Student: The target is 4-hydroxybenzoyl-CoA thioesterase from Amorphus: MLEVQCEFQVDWSECDPATIVYNPNFYDWMERSINQLLDAAGTGIDKVLATDPDFRGVPLVKASADFHAPARFGDVLVRTCRIARLGRSSLDLEHRFFLGDTLIVEARQTRVWSGVDPDDRSRIRSRPIPDDVKSAFEADRVVRIRSITEG

The starting design is a 91-residue minibinder: GIDEELAREELEEQIQMFIEFLRRYIRRKGLNPDDYDEKIKKVVREEMEDLLEMWIDVLEEDPDRDPNFVIYFGSKATLERFLRLMGIDSN

In silico complex, binder last:
Amino acid sequence: MLEVQCEFQVDWSECDPATIVYNPNFYDWMERSINQLLDAAGTGIDKVLATDPDFRGVPLVKASADFHAPARFGDVLVRTCRIARLGRSSLDLEHRFFLGDTLIVEARQTRVWSGVDPDDRSRIRSRPIPDDVKSAFEADRVVRIRSITEG
Amino acid sequence: GIDEELAREELEEQIQMFIEFLRRYIRRKGLNPDDYDEKIKKVVREEMEDLLEMWIDVLEEDPDRDPNFVIYFGSKATLERFLRLMGIDSN
């Protein structure tokens, strides 16, 4: 199954005044990991839209997270995002955040391959994951990405 | 099958929670959330109904899953998308 990993440094703008990371920022980092995962599969949202203008991304339909330890300004974290399971339209994802060898955040998400509702184009509905996309997600690959604040 | 009536109650609770969260976010952007009340309610309800229907599709495919419909909406990208749907220009 496809996995992406990204090393990054916590910036001041992501912390509260006590220099602790405000927890919603982990969800923003998970969004970045999802985009990196889709790009690694060759199915970035802009690329899919170029061939299917009715595509509506991979909206989140289930989420849970465990916050085991805090992160602080200046910490260097590794975030990982892995395809844990594929359904007909669904993607189950495992997100992990590490400070060194310590797992500080662990999260699970279910997202759905989606497109416009043909009966009401202002709405969205589930769509089957295309076979070529599913094959790319099933590949046993780890893609390593580095994102460091320029010094 | 899912008990549709129970799923609708859970949906209503999450709609109200997200409306309150969006109103706080709009206020922090320096705007008056009262000017957007009808748009907030409409956009949130339609989005949450679509998400619930997609979740029901997942559960029908895999009925052994935990059926609870629990979503976190606090990501900046998600909130900015909702602001665009409401016609609020986010900087």
């Amino acid at each position: 199954m496809l996995e992406v990993q990204c090393e990054f440094q916590v910036d001041w703008s992501e912390c509260d005044p006590a220099t602790i990371v405000y927890n919603p920022n982990f969800y923003d980092w998970m969004e970045r990991s999802i985009n990196q995962l889709l790009d690694a599969a060759g199915t970035g949202i802009d690329k899919v839209l170029a061939t299917d203008p009715d595509f509506r991304g991979v909206p989140l339909v289930k989420a849970s997270a465990d916050f085991h330890a805090p992160a602080r300004f200046g910490d260097v974290l590794v975030r990982t995002c892995r395809i844990a399971r594929l359904g007909r339209s669904s993607l189950d994802l495992e997100h992990r955040f590490f400070l060194g060898d310590t797992l500080i955040v662990e999260a699970r998400q279910t997202r759905v391959w989606s497109g416009v509702d043909p009966d009401d184009r202002s709405r969205i509905r589930s769509r089957p994951i295309p076979d070529d996309v599913k094959s790319a997600f099933e590949a046993d690959r780890v893609v390593r990405i580095r994102s460091i604040t320029e010094g | 099958g899912i008990d549709e009536e129970l799923a609708r109650e859970e949906l209503e609770e999450q709609i109200q929670m997200f409306i309150e969260f969006l109103r706080r976010y709009i206020r922090r952007k320096g705007l008056n959330p009262d000017d957007y009340d009808e748009k907030i309610k409409k956009v949130v309800r339609e989005e949450m109904e679509d998400l619930l229907e997609m979740w029901i599709d997942v559960l029908e495919e895999d009925p052994d899953r935990d059926p609870n419909f629990v979503i976190y909406f606090g990501s900046k990208a998600t909130l900015e998308r909702f602001l665009r749907l409401m016609g609020i220009d986010s900087n």

How does it sit?

Tutor: Every structure and outcome here is computed, with nothing measured. The binder's second helix lies across the target's sheet, setting Leu51, Met54 and Trp55 against a largely nonpolar patch around target Pro59, Val61 and Val112. The following loop runs along target Lys62 and Ala63, then reaches the target helix bearing Pro24 and Tyr27.

Student: What comes of changing binder Glu49 to Phe, Arg65 to Glu and Lys76 to Arg?

Tutor: Computed binding drops sharply, and no reliable pose emerges. Glu49 had a salt bridge with target Arg123, and Arg65 with target Asp92. Glu65 might repel that aspartate, though this trial cannot separate the substitutions.

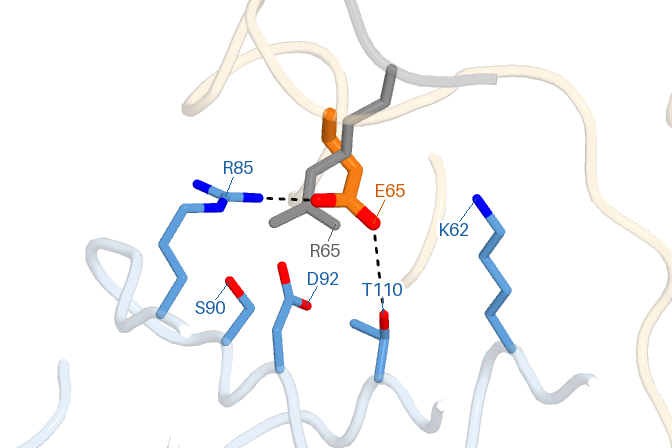
Arg65 to Glu near target Arg85, Asp92 and Thr110, with the old side chain gray, the new orange and target residues blue. These views use one predicted model apiece and draw its polar contacts as dashes; the text counts only contacts that most of the models share.

Student: And Trp55 to Phe, Tyr72 to Gly and Phe73 to Met?

Tutor: These are predicted to strengthen binding, and become the running best. Phe55 still covers target Val61 and Lys62 but leaves Thr110. In the loop, Met73 takes over Tyr72's contact with target Pro24 and Tyr27. Flexible methionine may suit those rings, but the credit belongs to the set.

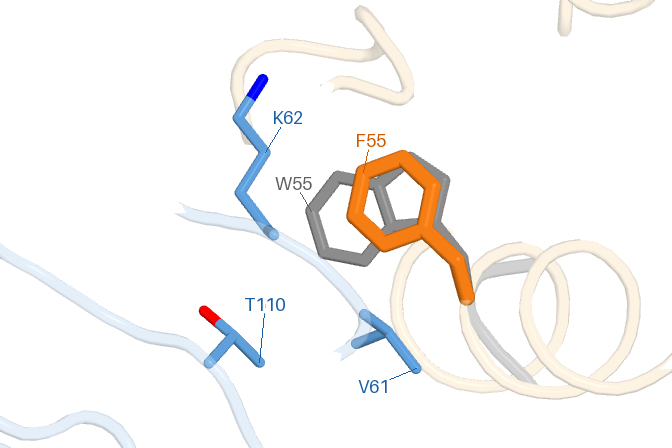
Trp55 to Phe beside target Val61, Lys62 and Thr110.

Student: What about Asp50 to Tyr with Phe55 to Glu?

Tutor: The variant is far less likely to bind, by the model, and cannot be placed confidently. Tyrosine cannot reproduce Asp50's salt bridge to target Arg123, and glutamate probably suits nonpolar target Val61 poorly.

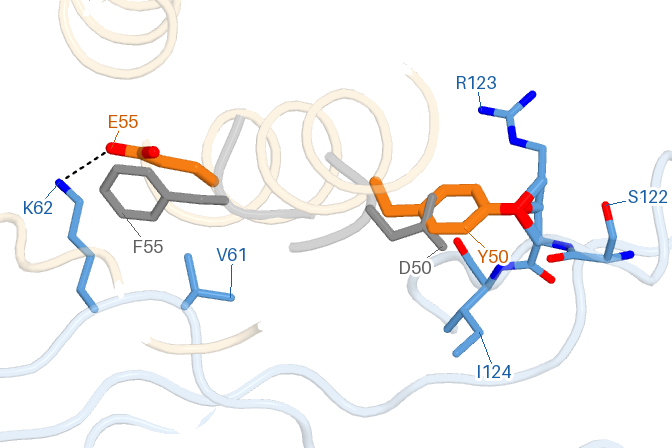
Asp50 to Tyr and Phe55 to Glu, with target Val61, Lys62 and Arg123.

Student: Leu51 to Gln and Asn68 to Glu?

Tutor: Computed binding falls steeply. Position 68 keeps its backbone hydrogen bond to target Lys62, while position 51 trades packing against target Pro59 and Val61 for a hydrogen bond to the Leu60 backbone. That bond may not repay the lost nonpolar contact.

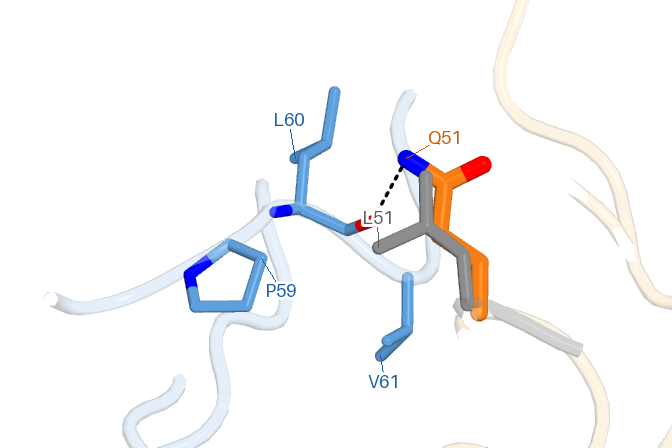
Leu51 to Gln beside target Pro59, Leu60 and Val61.

Student: Leu51 to Phe, Met54 to Pro and Val58 to Lys?

Tutor: This is expected to be a much weaker binder, with no dependable pose. Met54 had nestled among target Pro59, Val112 and Ile124, and Val58 against target Ser90. Proline may both vacate that pocket and distort the helix.

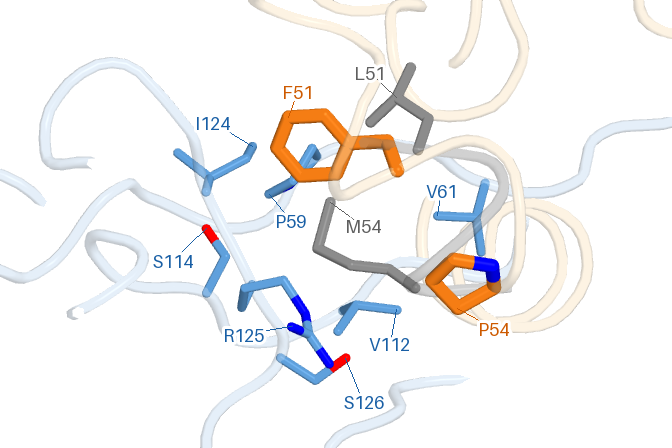
Met54 to Pro and Leu51 to Phe, overlaid on the earlier pose, near target Pro59, Val61 and Val112.

Student: How do Glu61 to Asp and Asn68 to Thr fare?

Tutor: Computed binding holds about level, so the running best stays. Asp61 still touches target Arg88, though it loses the hydrogen bond to that backbone and contact with Gly87. Thr68 bonds to target Lys62 through its own backbone, which may explain the tolerance.

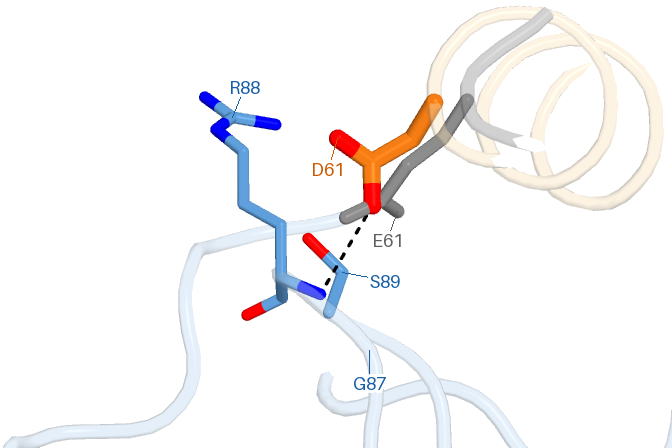
Glu61 to Asp beside target Gly87, Arg88 and Ser89.

Student: Asp50 to Gln with Ile71 to Leu?

Tutor: Computed binding goes up, and both are carried forward. Gln50 keeps the hydrogen bond to target Ile124's backbone but gives up the Arg123 salt bridge. Leu71 retains target Val61 and loses Leu60. With contacts mostly lost, the gain has no evident explanation.

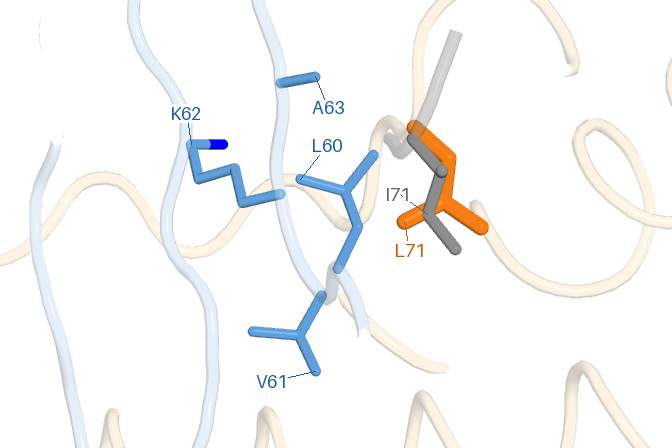
Ile71 to Leu along target Leu60 through Ala63.

Student: Glu61 to Asp, Arg65 to His and Asp66 to Pro?

Tutor: They are predicted to weaken binding greatly. Asp61 preserves the running best's salt bridge to target Arg88, but the loop's bridges to target Asp92 and Lys62 give way to hydrogen bonds. Those charge pairs may matter more than the packing gained nearby.

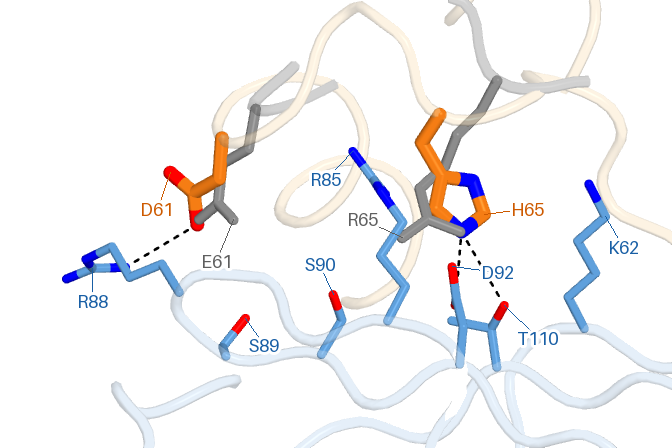
Arg65 to His and Glu61 to Asp, with target Arg88, Asp92 and Thr110.

Student: What of Met54 to Trp, Phe69 to Trp and Val70 to Ile?

Tutor: Binding becomes much less likely, by the model, and the pose is uncertain. Phe69 had only grazed target Val61, and Val70 had paired backbones with target Ala63. Overfilling Met54's pocket is therefore a plausible cause.

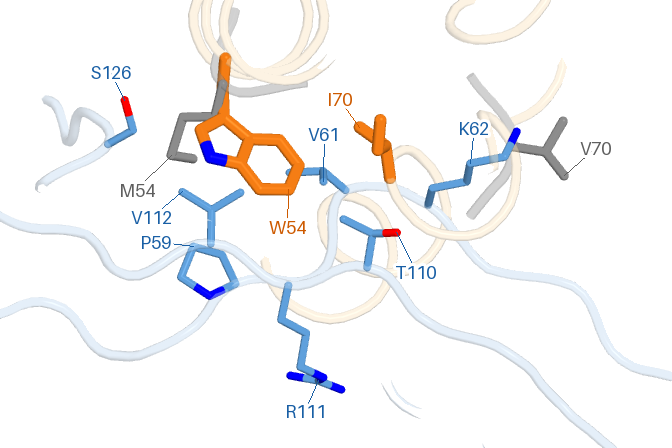
Met54 to Trp and Val70 to Ile, overlaid on the earlier pose, near target Pro59, Lys62 and Val112.

Student: Glu61 to Asp with Lys76 to Pro?

Tutor: Computed binding goes down. Asp61 keeps its bridge to target Arg88. In the third helix, Pro76 merely touches target Asp28, where Lys76 made a backbone hydrogen bond. Proline lacks the amide hydrogen, which may account for the decline.

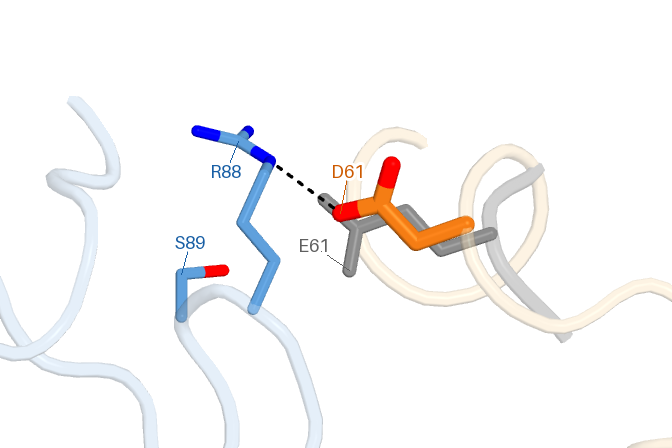
Glu61 to Asp beside target Arg88 and Ser89.

Student: Asn68 to Thr and Val70 to Ser?

Tutor: Predicted binding is essentially unchanged, and neither is kept. The hydrogen bonds to target Lys62 and Ala63 survive, presumably because they use the binder's backbone.

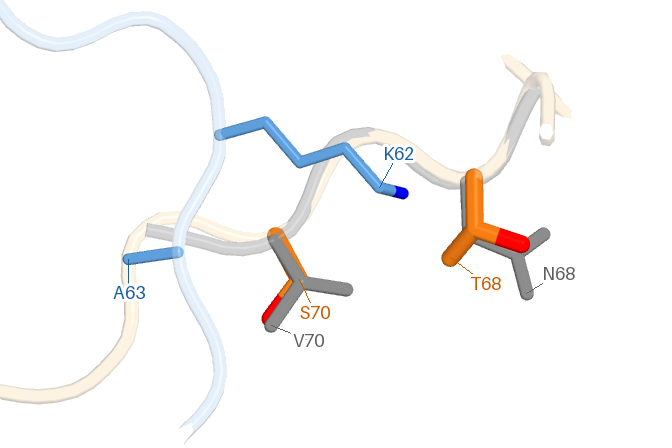
Val70 to Ser and Asn68 to Thr beside target Lys62 and Ala63.

Student: Arg24 to Leu, Asp66 to Tyr and Ser75 to Tyr?

Tutor: A far weaker binder is expected, with no trustworthy placement. Arg24, in the first helix, had no lasting target contact. Tyr66 forfeits the charge pairing with target Lys62, and Tyr75 may crowd target Tyr27 and Glu31, where the small serine fitted.

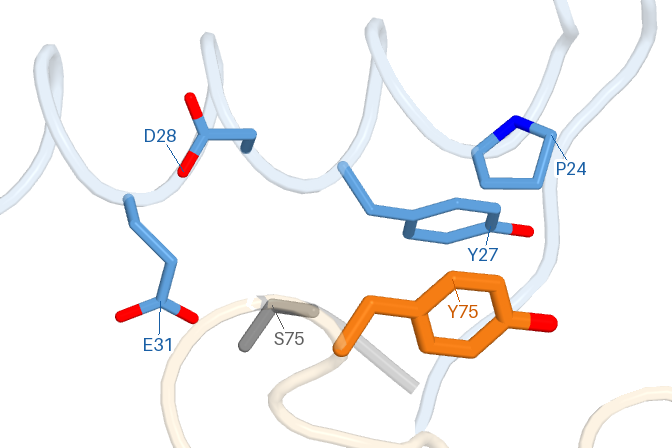
Ser75 to Tyr near target Tyr27, Asp28 and Glu31.

Student: And Asn68 to Thr with Lys76 to Pro?

Tutor: Computed binding drops a long way. The backbone bond to target Asp28 disappears again, and binder Met73 and Ser75 come off target Tyr27. Since Thr68 is tolerated in other trials, proline is the likelier cause.

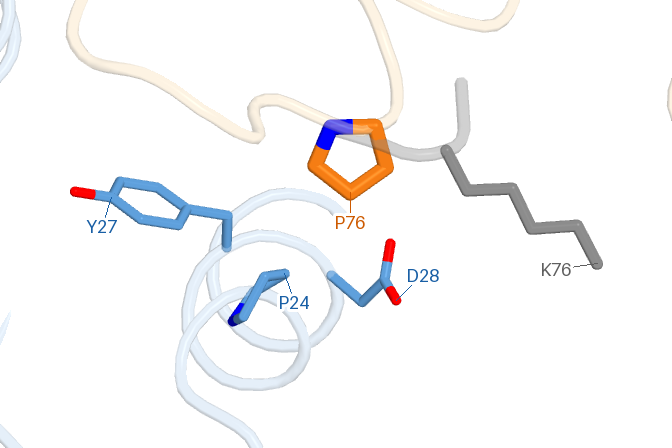
Lys76 to Pro near target Pro24, Tyr27 and Asp28.

Student: Met54 to Leu and Val70 to Ser?

Tutor: The variant is about as likely to bind, by the model, and is not adopted. Leu54 keeps target Pro59 and Ile124, losing Val112 and Ser126 while gaining Val61. Ser70 maintains the backbone pairing. A nonpolar residue of similar size apparently serves at 54.

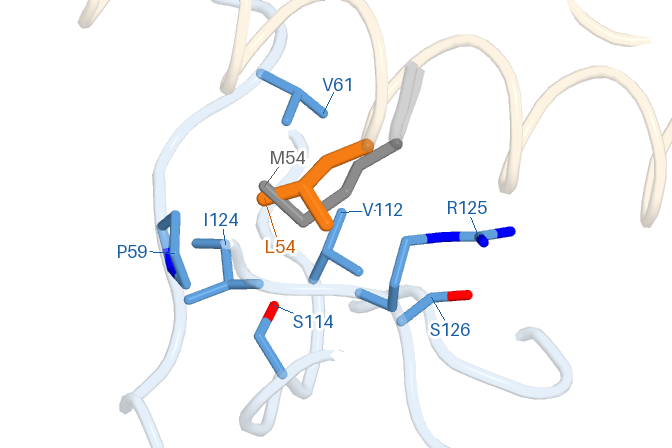
Met54 to Leu among target Pro59, Val61, Val112 and Ile124.

Student: Glu20 to Pro, Ile40 to Met and Met73 to Leu?

Tutor: These are predicted to weaken binding. Leu73 loses methionine's hold on target Pro24 and Tyr27 and only brushes Leu60. Binder positions 20 and 40 make no consistent target contact, though proline could disturb the first helix.

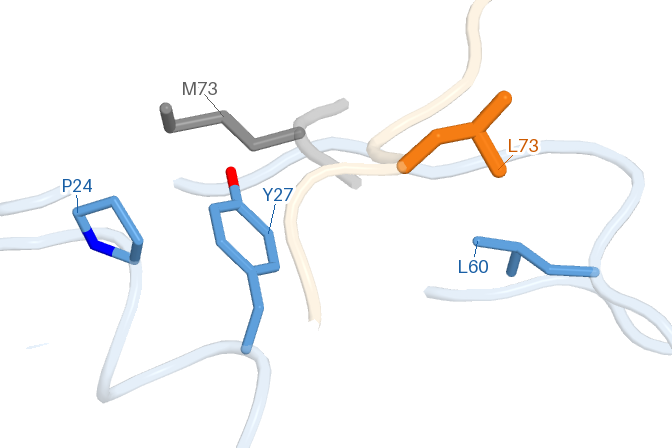
Met73 to Leu with target Pro24, Tyr27 and Leu60.

Student: What about Met54 to Ile with Phe55 to Met?

Tutor: Computed binding falls heavily, leaving no convincing pose. Isoleucine branches near the backbone and may fit the pocket less well than methionine or leucine. Losing the aromatic ring over target Val61 and Lys62 could also contribute.

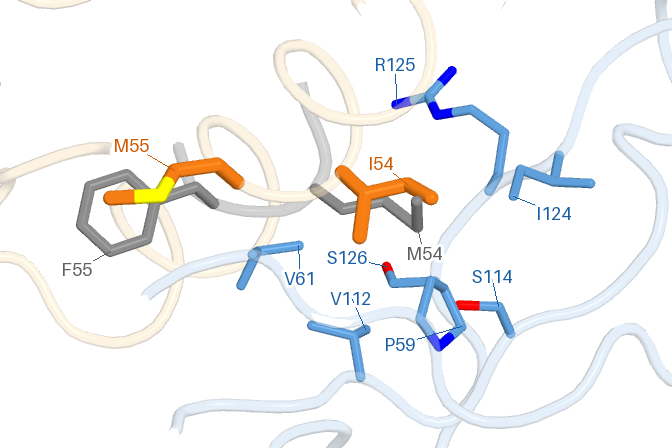
Met54 to Ile and Phe55 to Met near target Pro59, Val61 and Val112.

Student: Asp57 to Glu, Glu61 to Asn and Leu71 to Phe?

Tutor: This is expected to bind much more weakly. Glu57 keeps the hydrogen bond to target Ser126 and takes over the Arg88 salt bridge that Asn61 cannot make. Phe71 leaves target Val61 and scarcely reaches Ala63, so the ring may be too bulky there.

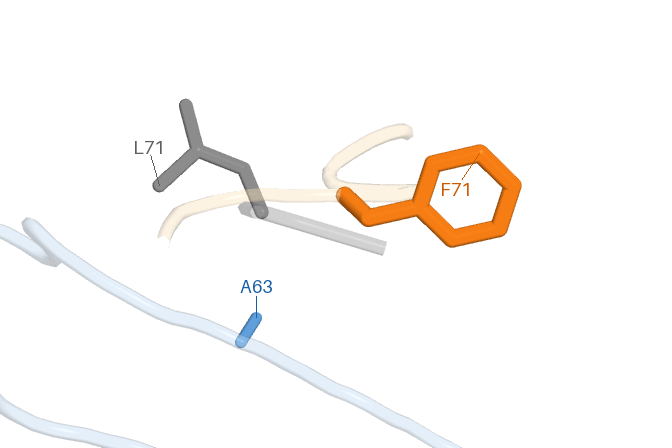
Leu71 to Phe near target Ala63, with the old binder overlaid on the new pose.

Student: Phe55 to Glu and Asp66 to Asn?

Tutor: By the model, binding is far less likely, and no pose is secure. Asn66 lacks the charge that paired with target Lys62. Both trials containing Glu55 fare badly, suggesting that target Val61 needs nonpolar cover, though neither isolates it.

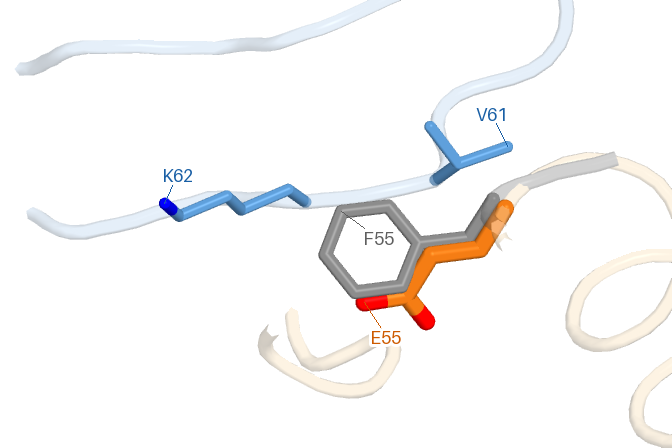
Phe55 to Glu beside target Val61 and Lys62.

Student: Which design is best overall?

Tutor: The one carrying Gln50, Phe55, Leu71, Gly72 and Met73. It has a confidently modelled interface and is predicted to bind far better than the start: GIDEELAREELEEQIQMFIEFLRRYIRRKGLNPDDYDEKIKKVVREEMEQLLEMFIDVLEEDPDRDPNFVLGMGSKATLERFLRLMGIDSN

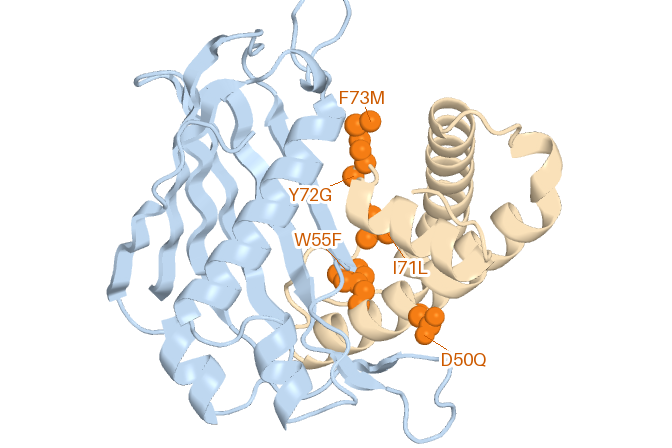
The final complex, with the target pale blue, the binder pale orange and side chains that differ from the start as orange spheres.

Student: So what does this target want from a binder?

Tutor: The substitutions come in groups, so these lessons are inferences. The predictions favor a nonpolar center over target Pro59 and Val61: binder Leu51, methionine or leucine at 54, an aromatic ring at 55 and an aliphatic residue at 71. Met73 extends this packing to target Pro24 and Tyr27.

Around that center they favor complementary charges, with binder Arg65 facing target Asp92, Asp66 facing target Lys62, and an acid at 61 near target Arg88. Neutral glutamine serves at binder position 50, while 68 and 70 bond through their backbones and tolerate small polar side chains.

They disfavor polar residues at binder positions 51 and 55, proline at 54 or 76, bulky rings at 54, 71 or 75, and loss of the loop's salt bridges.